Researcher: The target is an HTH cro/C1-type domain-containing protein from Dolosigranulum pigrum, and the binder is a 64-residue minibinder.

Target: MKIINIEQIKLLLDNEAISAYSIEKESKVSRQTITSIRRGDTALEKVPLNTLISLQSFFNNHPLSISYDYDQMIEELKHDKAYDIDDPLFVLRKKETLPATDHHPIVDYASKTYPLHNFIKECEETFGDMSDYYFEFKNSDDLLEEMEDMNKII

Starting binder: GPYRRAFIRLQKAAGDEEAFQEELRKIEEDFGAELTEETVEEFREAVAKNSFPLGVFISLAEAQ

Structure prediction before any mutation:
């Protein structure tokens, strides 16, 4: 019953920010098929079941914008007046090597004054299984500098 | 930060209205404010466009 959610597949395919190439690379559904559905040349109800299963699997593993989008984190950090330039933050990293660097990507952060167990719970609710993640302390200036530097490389 | 985490959870709940309403309820609790239909629609549009609605979150925080 929960194997296929047509509305989720529609949301995935209607999201222009997710390229047909990136969907093909992970799902193995051809980008010609994805483009045909997006253009309305192929009705979704006529798509083979194994293709729908592959698209649903993509959605489950890449819900819409879980990415290392440093622009969003930078924008939020710069706006948050609760962070002073020297304030320490909890920083969440994923144990994953990016092609251009030896550093583990930054995924999120929280104020040091925010209860750590609450931050961990929220991270589990947001990012799922945390077994490949770890926390460290950084001041906000060092965090901002690292994120801005990574935007130049990625 | 907390705004981006809330947005990601809304995105994960897309297409599952019960889950989406639960994430909206958490946002109401965090900001101590009831979301208007207009604000909920702004969140839905943001999710549909994959566009981080930082301004909407800021407006909610300032309305307190």

What is the site like?

Modeller: It spans a target helix bearing Gln72, Met73, Glu76 and His79, a strand from Val107 to Ala110, and a helical stretch from Phe119 to Phe127. All structures and outcomes here are computed predictions, untested by experiment.

Researcher: Does mutating the binder's glycine 55 and isoleucine 58 to proline leave affinity intact?

Modeller: No, predicted affinity drops sharply. Binder Ile58 rests against target His79, while Gly55 has no steady partner. The variant cannot be placed reliably, plausibly because prolines disrupt helix 4. The starting design stays the parent, the design that each variant is made from and compared with.

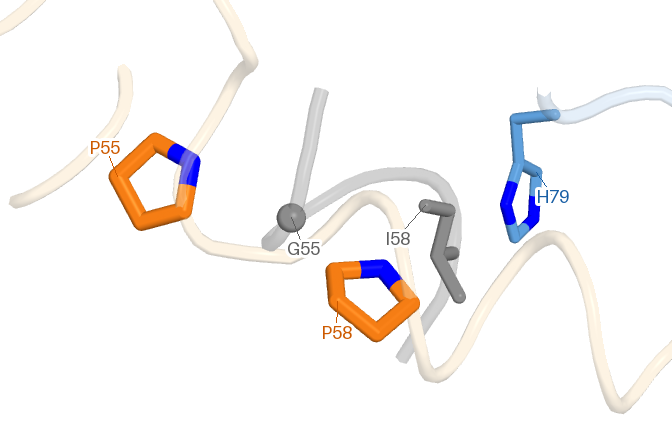
Isoleucine 58 and glycine 55 to proline, overlaid on the parent's pose, with old side chains gray, new ones orange and target His79 blue. In every panel, a dashed line is a polar contact in that particular model; the text counts only contacts that most of the models share.

Researcher: Will the target be bound less tightly after arginine 9 to leucine, lysine 12 to phenylalanine and isoleucine 58 to methionine?

Modeller: Yes, far less tightly in the prediction. The parent's Arg9 and Lys12 both hydrogen-bond to target Thr126, which hydrophobic side chains cannot do. That may be why no dependable pose emerges, though the change beside target His79 could contribute.

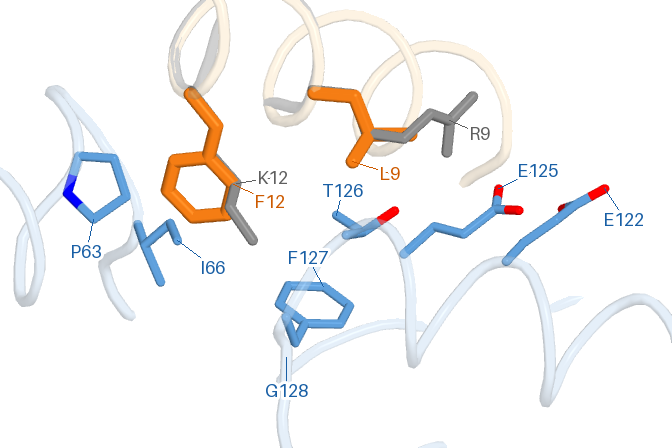
Lysine 12 to phenylalanine and arginine 9 to leucine, overlaid on the parent's pose near target Glu125 and Thr126.

Researcher: Explain what proline 2 to lysine with isoleucine 58 to valine does to binding.

Modeller: The pair enhances predicted binding and becomes the parent. Binder Pro2 only grazes target Glu76, whereas Lys2 makes a backbone hydrogen bond to it, probably through the amide hydrogen that proline lacks. Binder Val58 keeps the contact with target His79, and binder Arg5 now also lies against target Glu122. Neither mutation is tested alone.

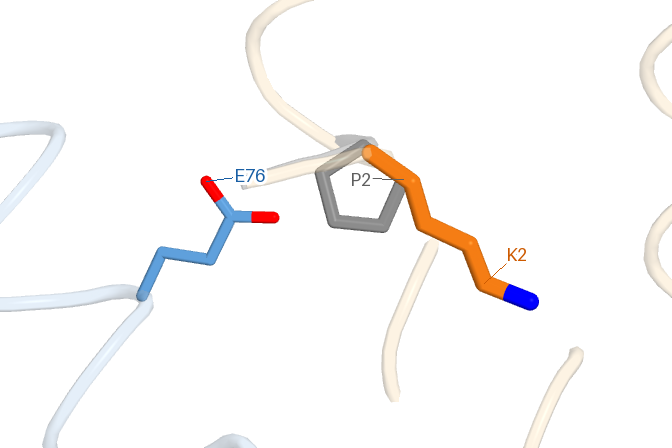
Proline 2 to lysine beside target Glu76.

Researcher: After lysine 2 to histidine, arginine 4 to valine and glutamate 62 to aspartate, does binding go down?

Modeller: Yes, predicted binding falls steeply, and the placement becomes uncertain. The parent's Arg4 lies along target Gln72 and Met73 and hydrogen-bonds to the Val107 backbone, a reach valine lacks. Shortening binder Glu62 may also cost its salt bridge with target Lys81.

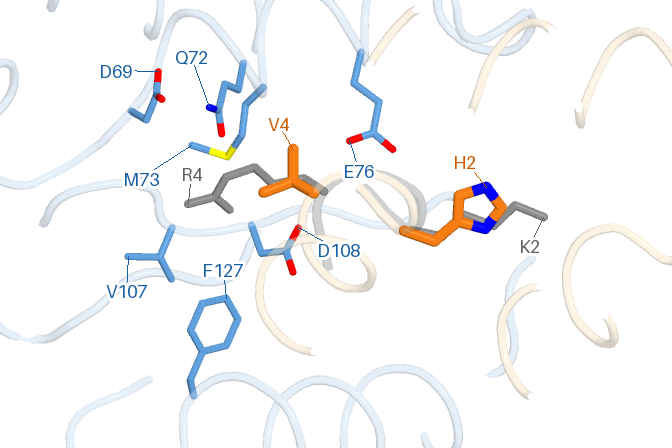
Arginine 4 to valine and lysine 2 to histidine near target Met73, Glu76 and Val107.

Researcher: Is combining phenylalanine 7 to tyrosine, alanine 19 to lysine and aspartate 30 to arginine deleterious?

Modeller: No, it is predicted to be advantageous, and all three carry forward. None of the old residues has a steady target contact. Now binder Arg30 leans on target Tyr114 and forms a salt bridge with Glu122. Binder Tyr7 just brushes target Gln72, and binder Lys19 stays unengaged. Reversing the charge beside an acidic patch is the likeliest explanation, though it isn't isolated.

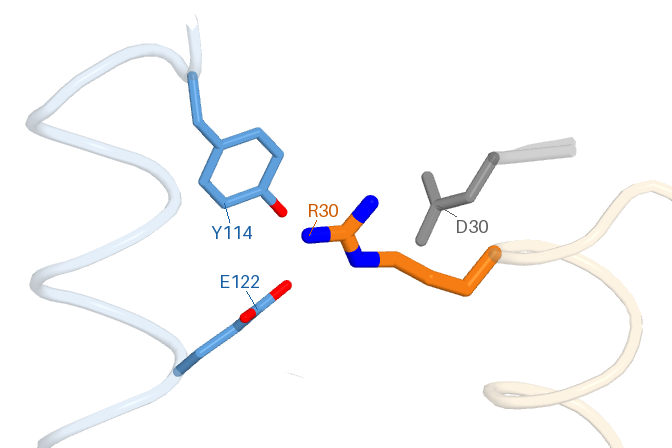
Aspartate 30 to arginine with target Tyr114 and Glu122.

Researcher: Is the variant with glutamate 37 to aspartate and glycine 55 to glutamate predicted to be the better binder?

Modeller: Yes, predicted better, so it is the new parent. The contacts don't explain it: neither position steadily touches the target before or after, and binder Arg4 even loses a hydrogen bond to target Gln72. Replacing flexible glycine might stabilize helix 4.

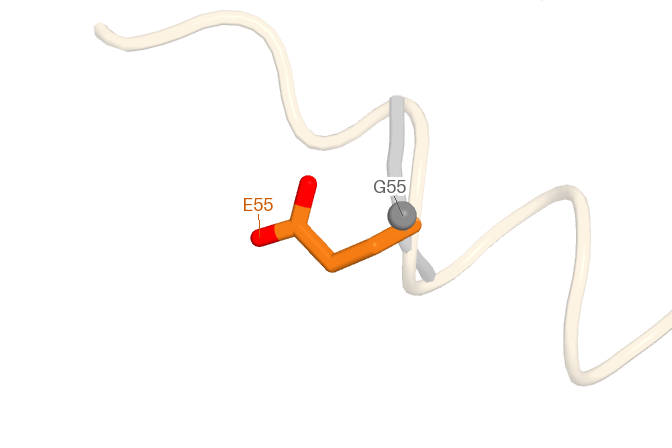
Glycine 55 to glutamate, with no target residue near enough to draw.

Researcher: Do tyrosine 3 to asparagine, arginine 5 to asparagine and valine 58 to glutamine leave affinity intact?

Modeller: No, modelled affinity drops greatly, with no trustworthy pose. The parent's Arg5 forms salt bridges with target Asp108 and Glu122, which short, neutral asparagine cannot replace. The other mutations may weaken packing against target Glu76 and His79.

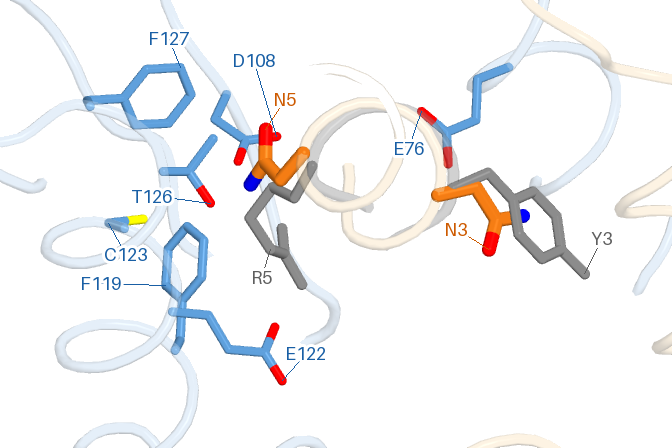
Arginine 5 and tyrosine 3 to asparagine, overlaid on the parent's pose near target Glu76, Asp108 and Glu122.

Researcher: Will the target be held less tightly after lysine 12 to valine and leucine 54 to lysine?

Modeller: Yes, a much looser hold is expected. In the parent, Lys12 hydrogen-bonds to the target's Thr126 backbone, and Leu54 sits against target Glu75 and Glu76. The variant's position is unresolved, but valine cannot make that side-chain bond, and lysine may fit less snugly than leucine despite the nearby acids.

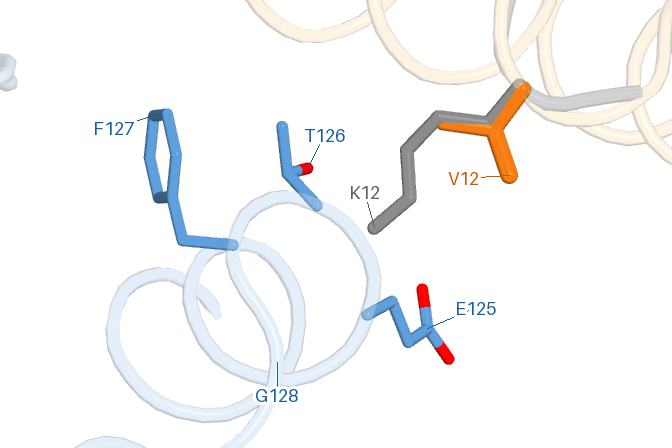
Lysine 12 to valine, overlaid on the parent's pose near target Thr126 and Phe127.

Researcher: What do tyrosine 7 to methionine and arginine 9 to aspartate do to binding?

Modeller: They severely impair predicted binding, leaving no reliable arrangement. Binder Tyr7 has little contact to lose, but Arg9 lies against target Glu125 and Thr126. Aspartate would shorten that reach and bring a negative charge toward an acid.

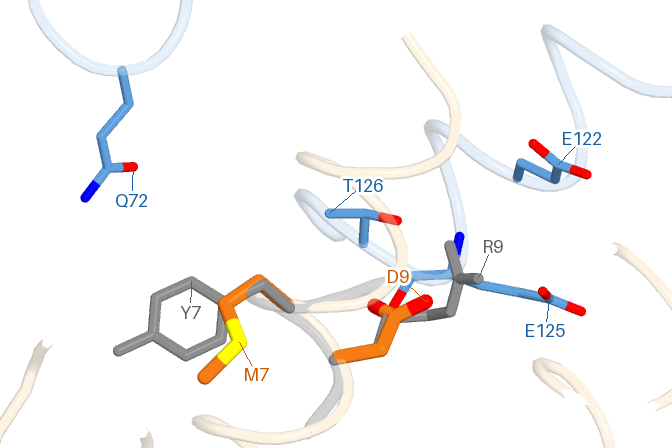
Arginine 9 to aspartate and tyrosine 7 to methionine, overlaid on the parent's pose near target Gln72, Glu125 and Thr126.

Researcher: Does binding fall after glycine 1 to phenylalanine, arginine 5 to leucine and lysine 26 to asparagine?

Modeller: Yes, computed binding falls a long way, and the docking is uncertain. The mutations remove the charges pairing binder Arg5 with target Asp108 and Glu122, and binder Lys26 with target Glu125. Phenylalanine might also crowd the spot where binder Gly1 bonds through its backbone to target Glu76 and Asp108.

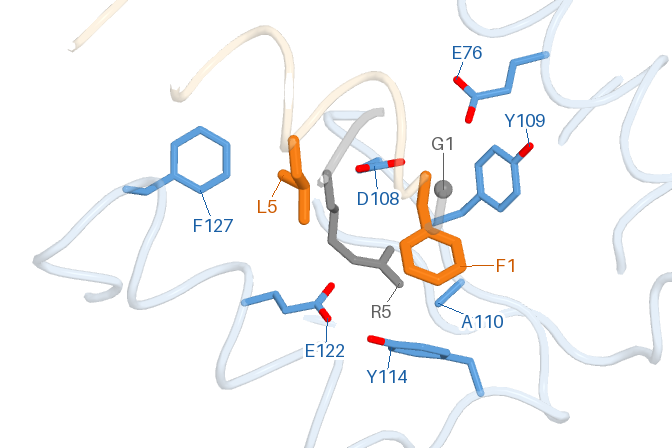
Arginine 5 to leucine and glycine 1 to phenylalanine near target Glu76, Asp108 and Glu122.

Researcher: Are lysine 2 to arginine, tyrosine 7 to phenylalanine and lysine 26 to tyrosine deleterious?

Modeller: Yes, they are predicted to be deleterious. Binder Arg2 gains a salt bridge with target Asp80, while binder Tyr26 trades the bridge to target Glu125 for a hydrogen bond and packing with Glu122. The pose shifts, and binder Arg9 loses its contact with target Glu125 and its hydrogen bond to Thr126. The losses apparently outweigh the gains.

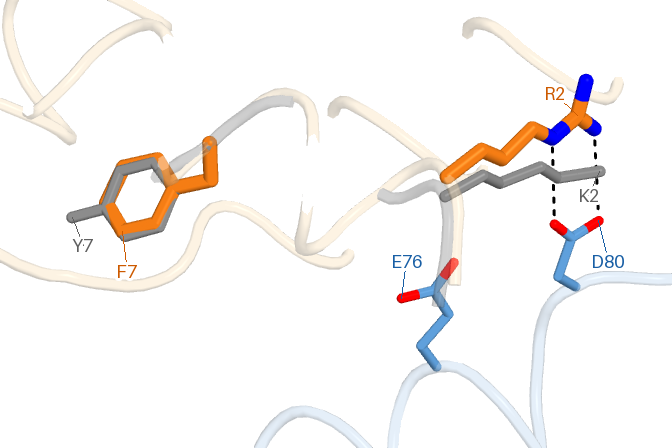
Lysine 2 to arginine and tyrosine 7 to phenylalanine, with the parent overlaid on the new pose near target Glu76 and Asp80.

Researcher: Would lysine 2 to glutamate, threonine 39 to isoleucine and valine 58 to isoleucine make a better binder?

Modeller: No, it is predicted worse. Binder Glu2 keeps the backbone bond to target Glu76, binder Ile58 still meets target His79, and position 39 remains unengaged. However, binder Arg30 loses its hold on target Tyr114 and Glu122. Extra negative charge near this acidic site may be responsible.

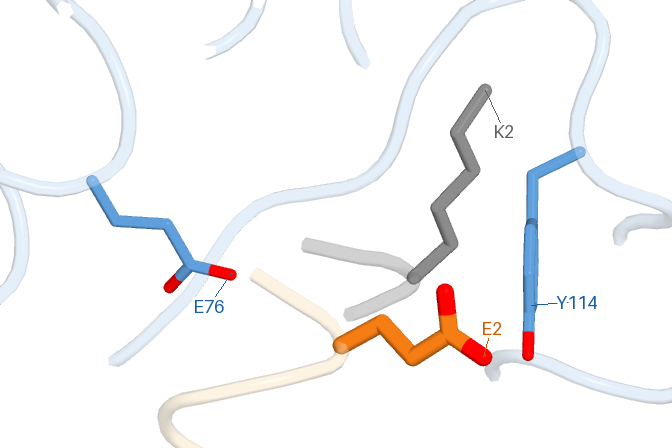
Lysine 2 to glutamate with target Glu76 and Tyr114.

Researcher: Is affinity intact after tyrosine 3 to phenylalanine, lysine 26 to tyrosine and arginine 30 to tyrosine?

Modeller: No, predicted affinity is far lower. Binder Phe3 preserves the contacts with target Glu76, but the new tyrosines only skim target Glu122 and Tyr114. Both salt bridges from helix 2 disappear, which seems the main cost.

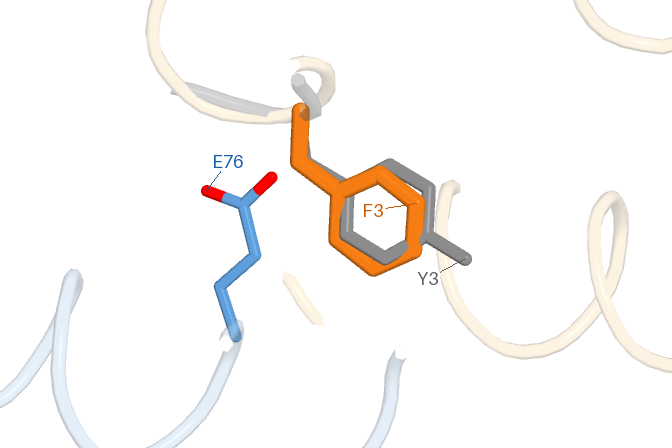
Tyrosine 3 to phenylalanine beside target Glu76, with the parent overlaid on the new pose.

Researcher: Will binding be less tight after arginine 4 to glutamate, arginine 9 to asparagine and phenylalanine 52 to glutamine?

Modeller: Yes, much less tight as modelled, with no settled pose. Glutamate would reverse the charge of binder Arg4 near target Glu76, and asparagine may fall short of target Thr126. Glutamine removes the ring that covers target Gln72 and Glu76.

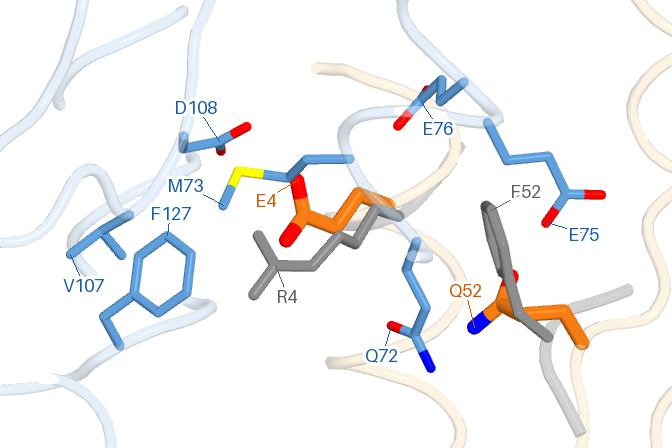
Arginine 4 to glutamate and phenylalanine 52 to glutamine, overlaid on the parent's pose near target Gln72, Glu76 and Val107.

Researcher: Explain the effect of glycine 1 to arginine, arginine 4 to glycine and phenylalanine 52 to leucine.

Modeller: They greatly impair expected binding, and the complex is poorly defined. Glycine removes the side chain that binder Arg4 extends to target Met73 and Val107. An arginine at the binder's tip apparently doesn't compensate, though any of the three could do harm.

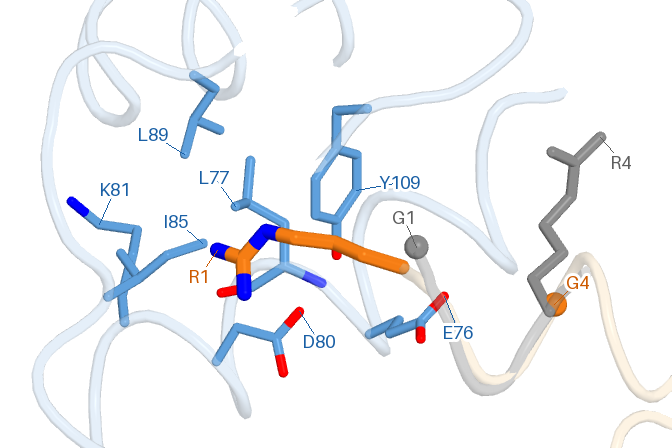
Glycine 1 to arginine and arginine 4 to glycine, overlaid on the parent's pose near target Glu76, Asp80 and Tyr109.

Researcher: With phenylalanine 52 to leucine and leucine 54 to aspartate, does binding go down?

Modeller: Yes, predicted binding goes far down. The parent's two hydrophobic residues together cover target Gln72, Glu75 and Glu76. There is no credible pose to inspect, but leucine offers less surface than phenylalanine, and those glutamates would probably repel aspartate.

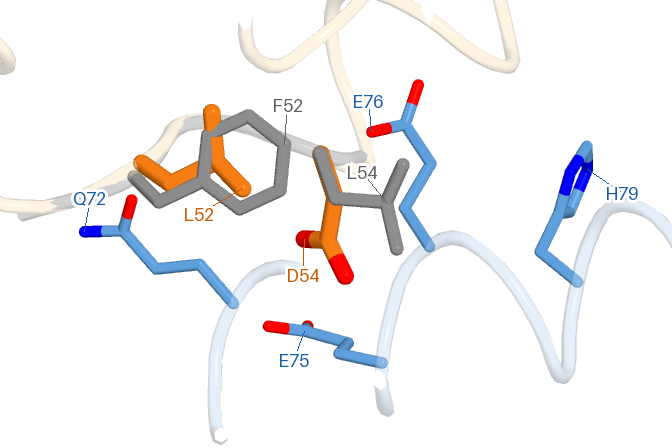
Phenylalanine 52 to leucine and leucine 54 to aspartate, overlaid on the parent's pose near target Gln72, Glu75 and Glu76.

Researcher: Is arginine 4 to tyrosine with lysine 26 to arginine deleterious?

Modeller: Yes, strongly so in the prediction. Binder Arg26 retains the salt bridge with target Glu125. Binder Tyr4 nestles against target Met73 and Phe127 but lacks arginine's hydrogen bond to the Val107 backbone. Hydrogen bonds to target Thr126 and Tyr114 vanish too. Aromatic packing seems a poor substitute for arginine here.

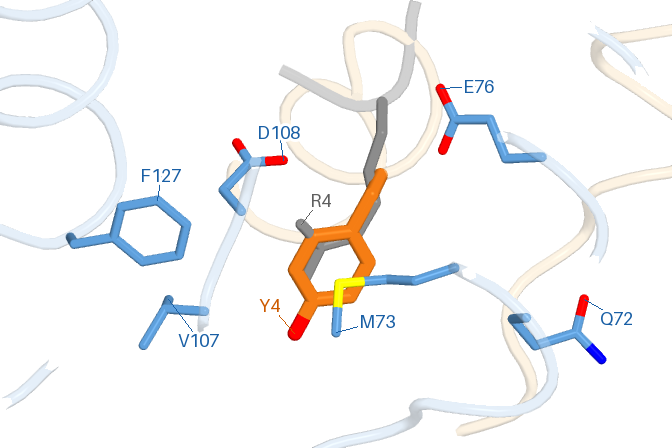
Arginine 4 to tyrosine among target Met73, Val107 and Phe127.

Researcher: Is the variant with lysine 2 to proline and arginine 4 to tyrosine the better binder?

Modeller: No, it is predicted far worse, and its placement is doubtful. Tyrosine again replaces the arginine that reaches target Val107, and proline cannot donate the backbone hydrogen bond that binder Lys2 makes to target Glu76. The losses may compound.

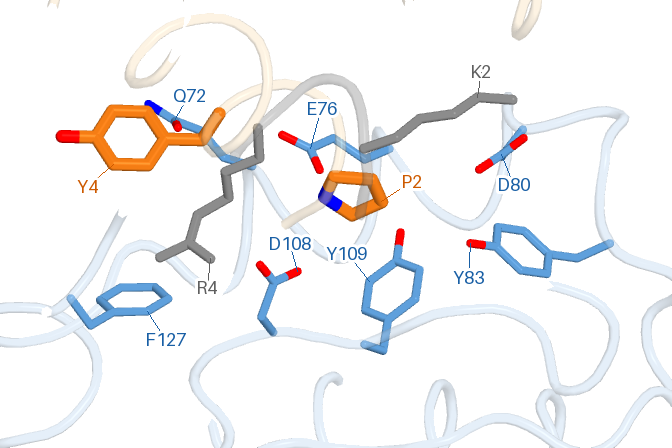
Arginine 4 to tyrosine and lysine 2 to proline near target Gln72, Glu76 and Asp108.

Researcher: Do arginine 4 to methionine, phenylalanine 52 to leucine and glutamate 62 to tryptophan preserve affinity?

Modeller: No, computed affinity drops heavily, without a clear binding mode. Methionine is long but cannot replace arginine's bond to target Val107. The variant also gives up the ring against target Gln72 and the glutamate that hydrogen-bonds to target Tyr83, so the cause may be shared.

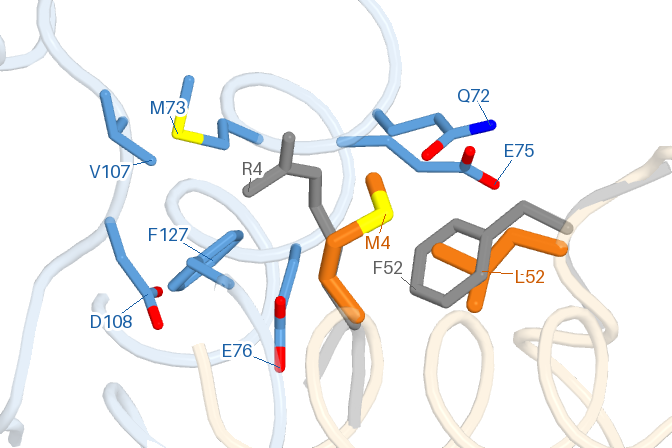
Arginine 4 to methionine and phenylalanine 52 to leucine, overlaid on the parent's pose near target Gln72, Met73 and Val107.

Researcher: Which design is best overall?

Modeller: The current parent, predicted to bind far better than the start, with a confidently modelled interface. It carries proline 2 to lysine, phenylalanine 7 to tyrosine, alanine 19 to lysine, aspartate 30 to arginine, glutamate 37 to aspartate, glycine 55 to glutamate and isoleucine 58 to valine.

Final binder: GKYRRAYIRLQKAAGDEEKFQEELRKIEERFGAELTDETVEEFREAVAKNSFPLEVFVSLAEAQ

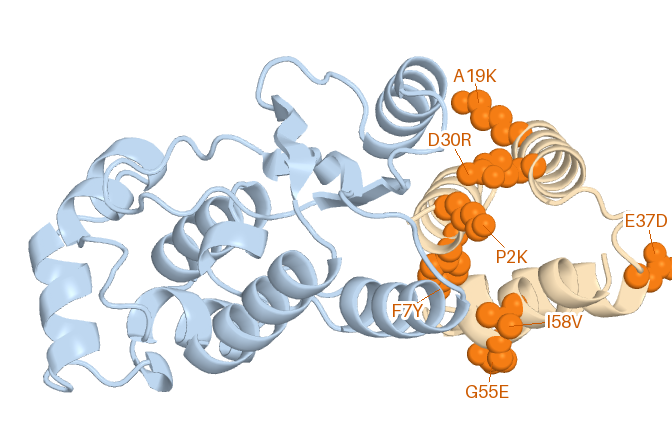
The final complex, with the target pale blue, the binder pale orange and side chains that differ from the start as orange spheres.

Researcher: What does this target want from a binder?

Modeller: The predictions favor long, positive side chains facing its acids and backbone. On helix 1, binder Arg4 reaches target Val107, Arg5 pairs with target Asp108 and Glu122, and Arg9 and Lys12 hold target Thr126. On helix 2, binder Lys26 and Arg30 pair with target Glu125 and Glu122. The binder's first four residues offer their backbone to target Glu76.

They also favor hydrophobic support, with binder Ile8 against target Phe127, and binder Phe52, Leu54 and Val58 along the target helix from Gln72 to His79. Because the mutations come in groups, each position's preference is an inference. The things to avoid appear to be proline at binder position 2 or within helix 4, new acids facing the target's acids, polar replacements in the hydrophobic patch, and short or uncharged substitutes for the interface arginines and lysines.